Antibody side chains at a helix and loop surface of RusA

This site asks a binder to cover nonpolar patches while satisfying the charges, amides and backbone groups around them. It combines a helical stretch, a short strand and loops of crossover junction endodeoxyribonuclease RusA from Pseudomonas sp. RIT 411. Every structure and binding effect here comes from computation rather than measurement.

Target: MTEILLPWPPSNNTYYRRVGAKTLISEKGRQYTRVVTQLCVVAKLARRDGRLQVVITACPPDRRQRDLDNMLKGLLDALTHGGAWIDDSQIDDLRIVRGPVTAGGTVSIQIEEISA

Starting antibody Fv: VH: EVQLQESGPGLVKPSQSLSLTCTVTGYSITSDYSWNWLRQLPGNKLEWMGYINDDGDTYYNPSLKRRISITRDTSKNQFFLQLNSVTTEDTATYYCARMGEGPFEFFDYWGQGTSVTVSS VL: DIQMTQTTSSLSASLGDRVTISCRASQDIRIRLNWYQQKPDGTVKLLIYYAVVLESGVPSRFSGSGSGTDYSLTISNLDQDDIATYFCQQVYSRTLTFGGGTKLEIK

A model of the two together, with the target as the first chain:
């Protein structure tokens, strides 16, 4: 089991921007992706090619109401670019749970290979 | 291109108030970020003093809370430091800087600093 | 308050050297640590955030490392432009605090 601690991601509305008919990664989205990528490198993640269980614990920065899924697309995209896995289609078991309020916000990602 | 610039008097007498202005160009202080004051005391001691954020909310270093006030003029895109009842221990170089939220909690743009001496 | 300690206050090295500047926090700050460069004229620039992430435009000869309470800034292939004072800063607490700085001189 591998655990990675990441900063609180930008919301999906902040992570992406619309340019005409296209949806593109914003500057804040690109910066977050760079952060995640470097944290994955430092954690020395071994890129796995098997099936994965991924548990995301989202510890919000305050008590404001937040939908858990509003950050998920950007977070998973950043982890894929960062090399946490080859492709997120490897994830057979994905859980996201709300954790305790933590100053500045944080996200814990636990990755485990699923036995055949 | 975001730029921050401090201005104000370089000399203040003890027991008076220190007032500084940070002028921001290239970004609106109401759009995002916290807008911070810092100072560098003798011996390279950097101290975060407090901020006013894009919504106008303030938060101050507890060590200064009774003496500090940070305000803004959004029409001029400026924010201000007032430090009351100064002593010679408030002699420092004062900086303004901005900090982001969430993944962007760092001071990415700083002013060039302004020297303030508190002396009789 | 979280105390940030840089035990080396000044450091001399030669062009082309590799140097490491240490920073210790009084408690676990969970990689919520930034590094800043202050040039002799007083201008300040962000180098590294989240202990390891290089800010845009910062040369790759700068790198950060560490976790928990112990963090380091490494500068490889020292250049004349690296004459500066280097500060670590925690963002784990709402009350932000800085290390005492490490002044780097080139012989």
């Amino acid at each position: 089991m591998t655990e990675i601690l990441l900063p609180w991601p930008p919301s999906n509305n902040t992570y992406y921007r619309r340019v005409g008919a296209k949806t593109l990664i914003s500057e804040k989205g690109r910066q977050y992706t760079r952060v995640v990528t470097q944290l994955c490198v430092v954690a020395k993640l071994a890129r796995r090619d098997g099936r994965l269980q991924v548990v995301i614990t989202a510890c919000p920065p305050d008590r404001r109401q937040r939908d858990l899924d509003n950050m998920l697309k950007g977070l998973l995209d950043a982890l894929t670019h960062g090399g946490a896995w080859i492709d997120d289609s490897q994830i057979d078991d994905l859980r996201i749970v709300r954790g305790p309020v933590t100053a500045g916000g944080t996200v814990s990602i636990q990755i485990e290979e699923i036995s055949a | 291109e975001v730029q921050l610039q401090e201005s104000g008097p370089g000399l203040v007498k003890p027991s008076q108030s220190l007032s500084l202005t940070c002028t921001v160009t290239g970004y609106s202080i109401t759009s995002d970020y916290s807008w911070n004051w810092l100072r560098q005391l003798p011996g390279n001691k950097l101290e975060w003093m407090g901020y006013i954020n894009d919504d106008g909310d303030t938060y101050y270093n507890p060590s200064l809370k009774r003496r500090i006030s940070i305000t803004r003029d959004t029409s001029k895109n400026q924010f201000f430091l007032q430090l009351n009842s100064v002593t010679t221990e408030d002699t420092a170089t004062y900086y303004c800087a901005r900090m982001g939220e969430g993944p962007f909690e760092f001071f990415d743009y700083w002013g060039q600093g302004t020297s303030v001496t508190v002396s009789s | 308050d979280i105390q940030m300690t840089q035990t080396t206050s000044s450091l001399s090295a030669s062009l082309g050297d590799r140097v490491t500047i240490s920073c210790r926090a009084s408690q676990d700050i969970r990689i919520r640590l930034n590094w800043y460069q202050q040039k002799p004229d007083g201008t300040v620039k962000l180098l590294i955030y989240y202990a390891v992430v290089l800010e845009s435009g910062v040369p790759s000869r700068f790198s950060g490392s560490g976790s928990g309470t112990d963090y380091s800034l490494t500068i490889s292939n020292l250049d004349q432009d690296d004459i500066a004072t280097y500060f670590c800063q925690q963002v784990y607490s709402r009350t932000l605090t800085f290390g005492g700085g490490t002044k780097l001189e080139i012989k």

Numbering is sequential along each chain. The baseline is the best design so far, initially the starting Fv.

Candidate 1. Heavy-chain p.Phe104Gln joins light-chain p.Arg30Tyr/p.Val52Tyr. Phe104 rests against target Pro10, Lys28 and Gln31, Arg30 against Leu5, and Val52 against Val42. Scoring suggests essentially unchanged binding, and the baseline stands. Gln104 loses Pro10 but hydrogen-bonds to Gln31, possibly an even trade. Tyr30 only grazes Leu5, while Tyr52 keeps Val42.

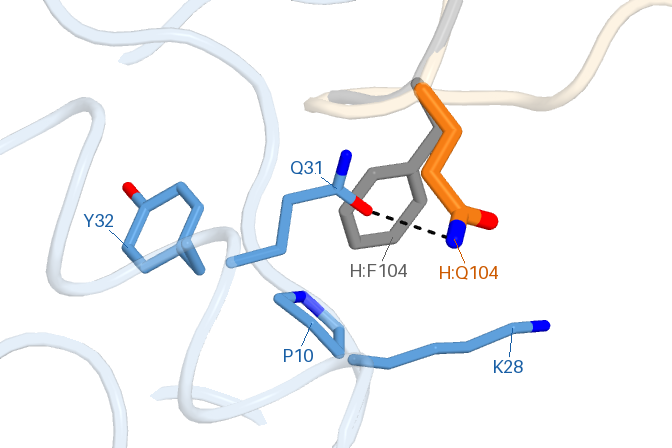
Heavy-chain p.Phe104Gln near target Pro10, Lys28 and Gln31, with the old side chain gray, the new orange and target residues blue. The close-ups each come from a single predicted structure, whose polar contacts are dashed; the text goes by what most predictions agree on, which may be fewer bonds.

Candidate 2. Light-chain p.Tyr50Ala removes a CDR-L2 ring lying against target Pro7. The edit is a predicted loss for binding. No reliable pose emerges, but aromatic rings pack well on proline, and a methyl group probably cannot replace that surface.

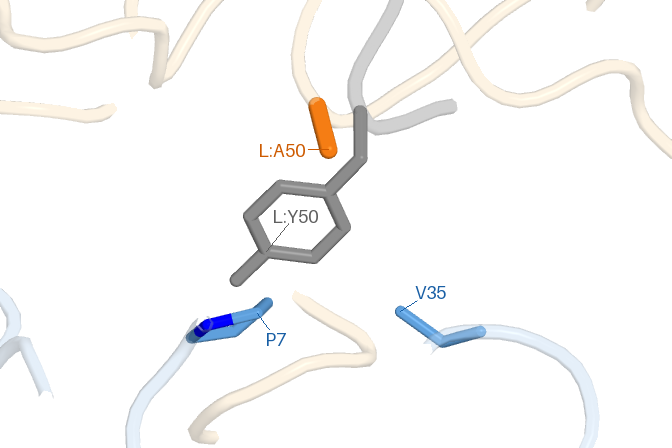
Light-chain p.Tyr50Ala near target Pro7 and Val35.

Candidate 3. Light-chain p.Tyr49Phe/p.Tyr50Asn alters framework Tyr49, which hydrogen-bonds to target Gln31 and touches Val35, and again the ring on Pro7. In the baseline, this pair shifts predicted binding unfavorably. The pose is uncertain. Losing the Tyr50 ring may suffice, leaving the value of the Tyr49 hydroxyl unresolved.

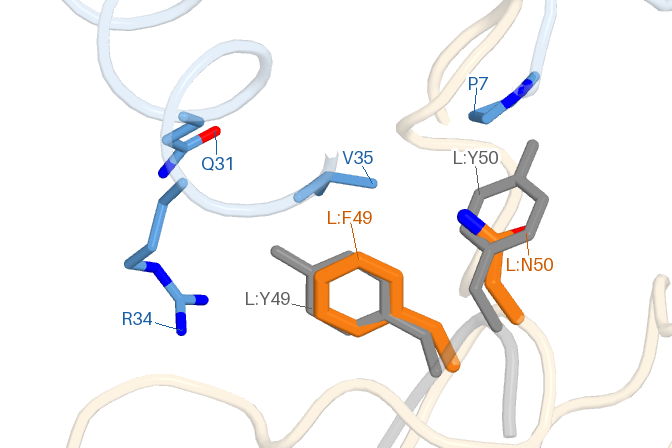
Light-chain p.Tyr49Phe/p.Tyr50Asn near target Pro7, Gln31 and Val35.

Candidate 4. Heavy-chain p.Gly102Trp accompanies light-chain p.Tyr92Phe. Gly102 in CDR-H3 skims target Trp8 and Gly104, and Tyr92 in CDR-L3 skims Ala103. Carrying both, the modelled complex appears less stable than the baseline. Its geometry is unresolved. Tryptophan might crowd the site or restrict the loop, though neither edit is tested alone.

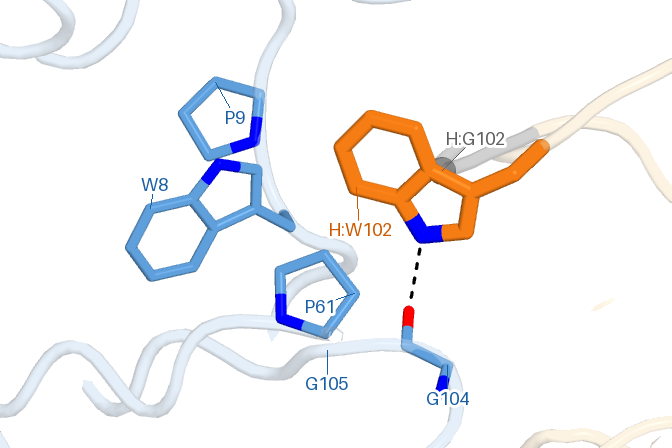
Heavy-chain p.Gly102Trp near target Trp8, Pro9 and Gly104.

Candidate 5. Heavy-chain p.Pro103Met comes with light-chain p.Val52Glu. Pro103 nestles against target Pro7, Pro10 and Tyr32, and Val52 meets Val42. Scoring suggests poorer binding. Without a dependable pose, the cause is conjectural: a carboxylate beside nonpolar Val42 could be costly, as could losing proline's fit.

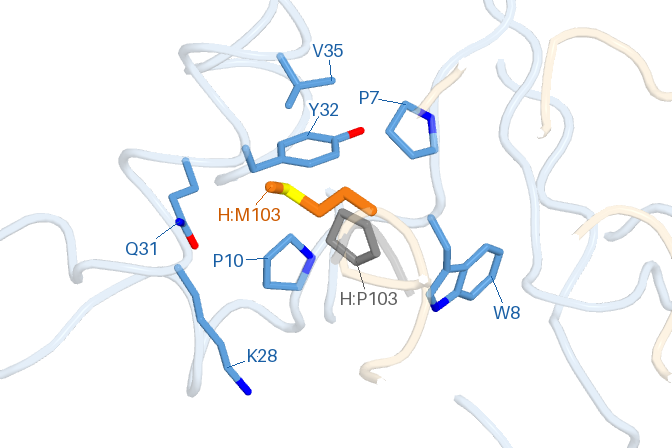
Heavy-chain p.Pro103Met near target Pro7, Pro10 and Tyr32.

Candidate 6. Heavy-chain p.Phe104Tyr and light-chain p.Val52Thr introduce hydroxyls where the old residues meet target Pro10, Lys28 and Gln31, and Val42, respectively. The pair is a computed loss for binding. The binder cannot be placed reliably. Either hydroxyl might be buried without a partner.

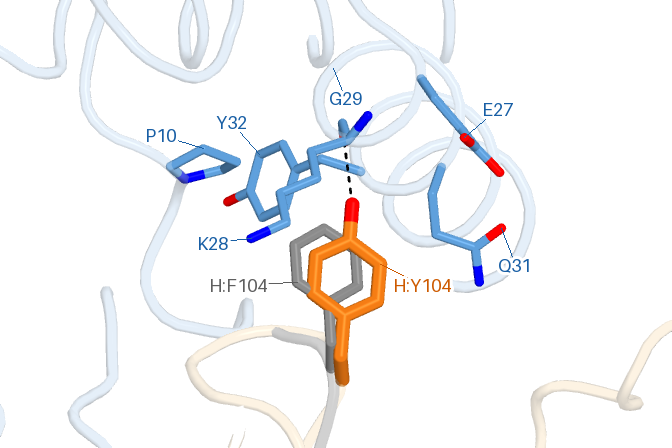
Heavy-chain p.Phe104Tyr near target Pro10, Lys28 and Gln31.

Candidate 7. Light-chain p.Ile31Leu/p.Leu54Tyr changes peripheral residues: Ile31 brushes target Leu5 and Leu39, and Leu54 brushes Gln38. Together they shift predicted binding favorably and enter the baseline. Tyr54 lies against Gln38, Leu31 has no stable contact, and light-chain Arg30 loosens from Leu5. The ring's broader face on the helix may explain the gain.

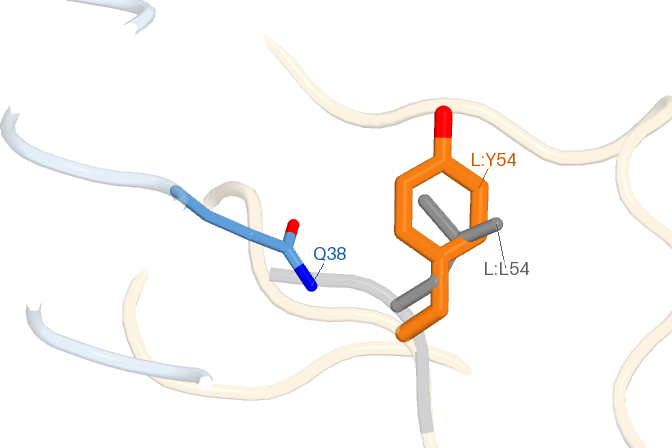
Light-chain p.Leu54Tyr beside target Gln38.

Candidate 8. Heavy-chain p.Pro103Phe is paired with light-chain p.Val53Ile. Pro103 still meets target Pro7, Pro10 and Tyr32, while Val53 touches Val35 and Gln38. The modelled complex appears much less stable than the baseline. No trustworthy pose results. Added nonpolar bulk at either position may fit poorly.

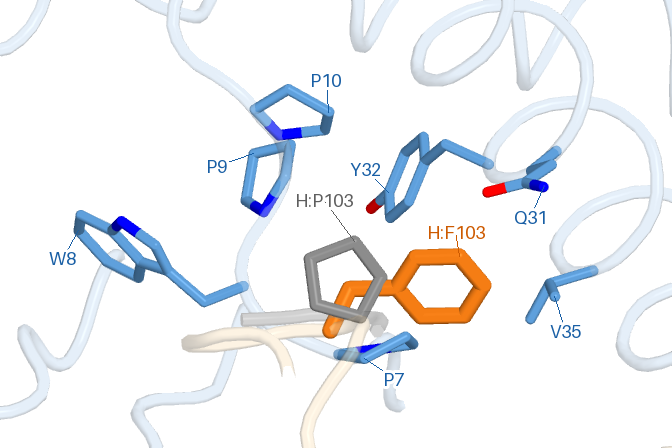
Heavy-chain p.Pro103Phe near target Pro7, Pro10 and Tyr32.

Candidate 9. Heavy-chain p.Pro103Arg replaces the same proline, and light-chain p.Arg30Leu replaces an arginine grazing target Leu5 and Thr106. Scoring suggests little change in binding, so neither is kept. Arg103 lies along target Trp8, Pro9 and Pro10, hydrogen-bonding to the Trp8 and Pro9 backbone, while Leu30 stays marginal. Heavy-chain Phe104 trades Pro10 and Lys28 for Pro7 and Val35, and heavy-chain Asp32 loses its salt bridge to Lys28. Gains and losses plausibly cancel.

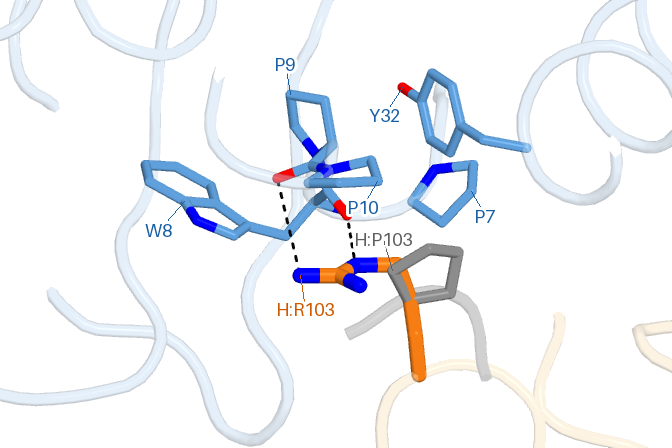
Heavy-chain p.Pro103Arg near target Trp8, Pro9 and Pro10.

Candidate 10. Heavy-chain p.Pro103Arg/p.Phe106Glu joins light-chain p.Val53Thr. Pro103 has its contacts with target Pro7, Pro10 and Tyr32, Phe106 has no steady partner, and Val53 meets Val35 and Gln38. The set is a predicted gain for binding and becomes the baseline.

The pose shifts. Arg103 forms a salt bridge with target Glu27, lies against Lys28 and hydrogen-bonds to Gln31, as does Glu106. Thr53 touches Arg34 and Val35. Heavy-chain Phe104 again moves onto Pro7 and Val35, and heavy-chain Asp32 gives up its Lys28 bridge. Since arginine brings no gain in candidate 9, the benefit probably depends on this combined polar network.

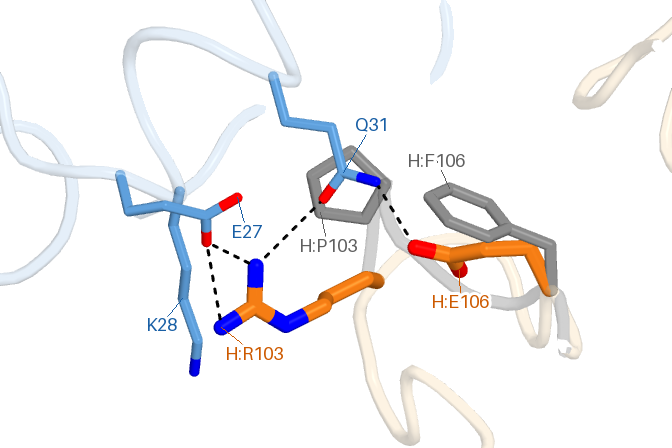
Heavy-chain p.Pro103Arg/p.Phe106Glu near target Glu27, Lys28 and Gln31, with the old binder laid onto the new pose.

Candidate 11. Light-chain p.Arg30Leu/p.Tyr92Ile changes residues now resting on target Thr102 and Ala103, respectively. The pair shifts computed binding favorably and is carried forward. Ile92 keeps Ala103, Leu30 only skims this loop, and light-chain Arg32 loses a backbone hydrogen bond to target Gly104. These contacts do not explain the gain.

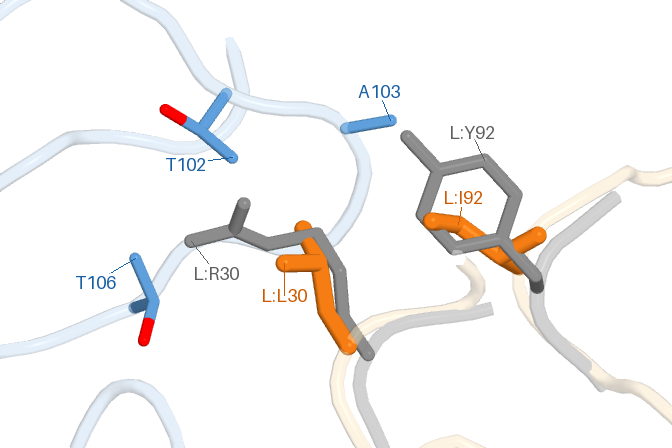
Light-chain p.Arg30Leu/p.Tyr92Ile near target Thr102 and Ala103.

Candidate 12. Heavy-chain p.Glu106Gln neutralizes a residue hydrogen-bonded to target Gln31, while light-chain p.Ile92Tyr restores the ring where isoleucine meets Ala103. Carrying these, the modelled complex appears less stable than the baseline. Tyr92 retains Ala103, but Gln106 hardly reaches Gln31. Heavy-chain Arg103 leaves Glu27 and Gln31 for the Trp8 and Pro9 backbone. The Glu106 charge may therefore help orient it, although the tyrosine could also contribute to the loss.

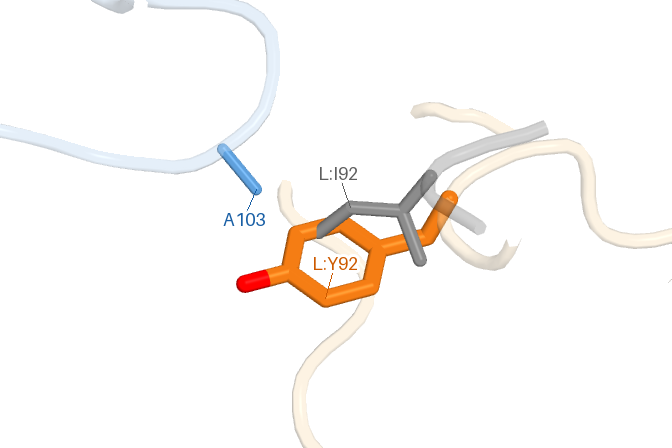
Light-chain p.Ile92Tyr beside target Ala103.

Candidate 13. Heavy-chain p.Phe104Val accompanies light-chain p.Arg32Ser. Phe104 covers target Pro7, Gln31 and Val35, and Arg32 lies on Gly104. Scoring suggests far poorer binding. The pose is unreliable, but both replacements are shorter and probably leave those surfaces uncovered.

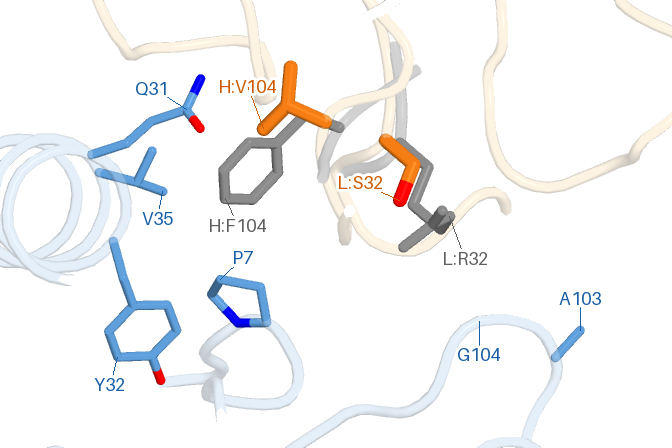
Heavy-chain p.Phe104Val and light-chain p.Arg32Ser near target Pro7, Val35 and Gly104, with the variant laid onto the earlier pose.

Candidate 14. Light-chain p.Arg32Lys alone changes the CDR-L1 residue lying on target Gly104. The edit is a predicted gain for binding and joins the baseline. Lys32 keeps that contact and hydrogen-bonds to the backbone of Gly104 and Gly105. Glycines leave their carbonyls accessible, and lysine's compact ammonium tip probably fits among them better than arginine's flat guanidinium.

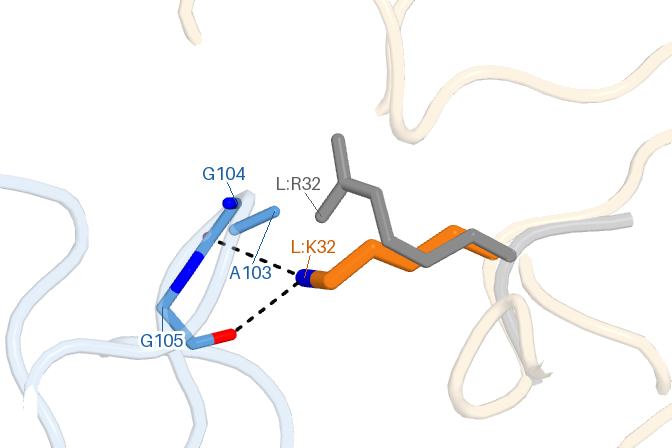
Light-chain p.Arg32Lys near target Ala103, Gly104 and Gly105.

Candidate 15. Heavy-chain p.Asp32Glu/p.Glu105Gln lengthens a CDR-H1 acid that scarcely reaches target Lys28 and neutralizes a CDR-H3 acid with no steady target contact. In the baseline, the pair shifts predicted binding very unfavorably. Glu32 forms a salt bridge with Lys28, and Gln105 remains unpartnered. However, heavy-chain Arg103 abandons Glu27, Lys28 and Gln31 for Trp8 and Pro10. The new bridge apparently cannot repay that disruption, and either edit could be responsible.

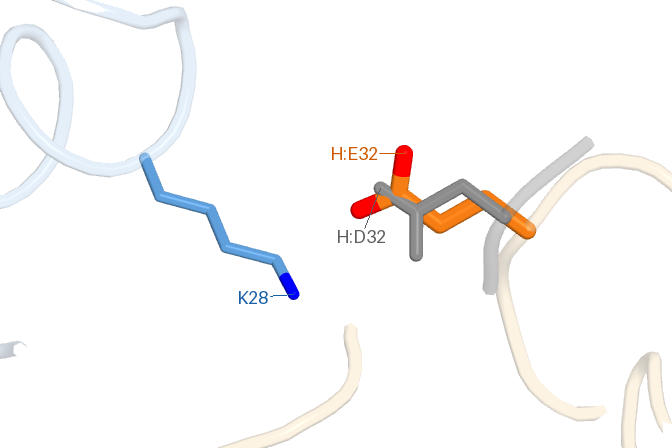
Heavy-chain p.Asp32Glu beside target Lys28.

Candidate 16. Heavy-chain p.Phe104Gln and light-chain p.Val52Tyr return. Phe104 now contacts target Pro7, Gln31, Tyr32 and Val35. Val52 sits against Gln38, Leu39 and Val42, with a backbone hydrogen bond to Gln38. The modelled complex appears much less stable than the baseline, and no convincing pose forms. Both edits belong to the neutral candidate 1, so the shifted interface probably makes tighter demands on these positions.

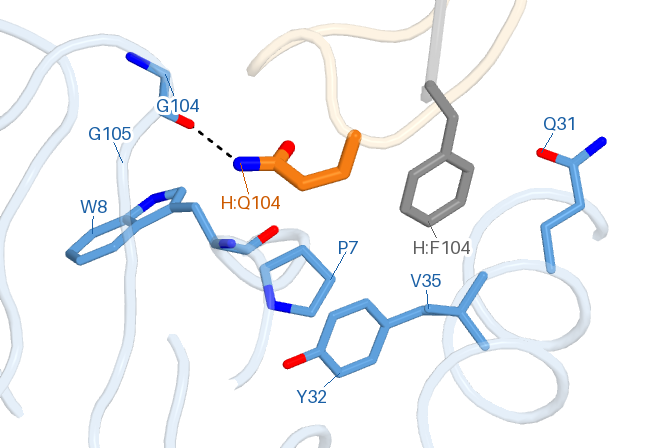
Heavy-chain p.Phe104Gln near target Pro7, Gln31, Tyr32 and Val35.

Candidate 14 is the best overall, with a confidently modelled interface and far better predicted binding than the start. It carries heavy-chain p.Pro103Arg/p.Phe106Glu and light-chain p.Arg30Leu/p.Ile31Leu/p.Arg32Lys/p.Val53Thr/p.Leu54Tyr/p.Tyr92Ile.

Final Fv: VH: EVQLQESGPGLVKPSQSLSLTCTVTGYSITSDYSWNWLRQLPGNKLEWMGYINDDGDTYYNPSLKRRISITRDTSKNQFFLQLNSVTTEDTATYYCARMGEGRFEEFDYWGQGTSVTVSS VL: DIQMTQTTSSLSASLGDRVTISCRASQDILLKLNWYQQKPDGTVKLLIYYAVTYESGVPSRFSGSGSGTDYSLTISNLDQDDIATYFCQQVISRTLTFGGGTKLEIK

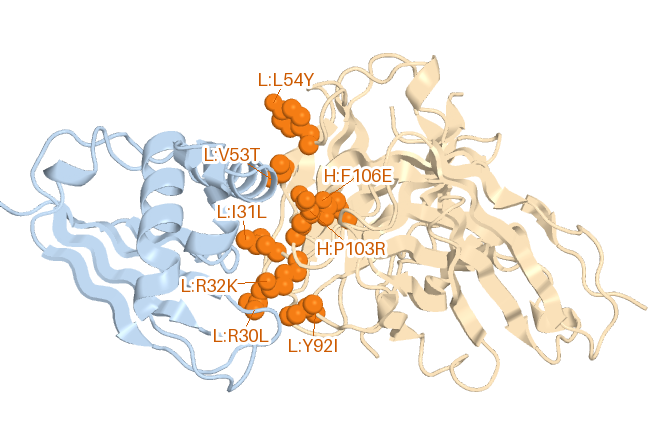
The whole final complex, with the target pale blue, the binder pale orange and side chains differing from the start as orange spheres.

For this target, the predictions favor aromatic cover around Pro7 and Val35, supplied by heavy-chain Phe104 and light-chain Tyr49 and Tyr50. Small light-chain Val52 and Thr53 follow the helix at target Val42 and Val35. At its polar end, the models favor heavy-chain Arg103 paired with target Glu27 and sharing Gln31 with heavy-chain Glu106. On the target's glycine-rich loop, they favor light-chain Lys32 against the Gly104 and Gly105 backbone, with light-chain Ile92 on Ala103. Only the Lys32 gain and the value of Tyr50 rest on single edits.

The predictions argue against removing the rings at light-chain Tyr50 or, in the final pose, heavy-chain Phe104. They also disfavor combinations that put nonpolar bulk at heavy-chain 102 or 103, or neutralize heavy-chain Glu105 or Glu106. An added salt bridge is not expected to help if heavy-chain Arg103 is drawn away from target Glu27 and Gln31.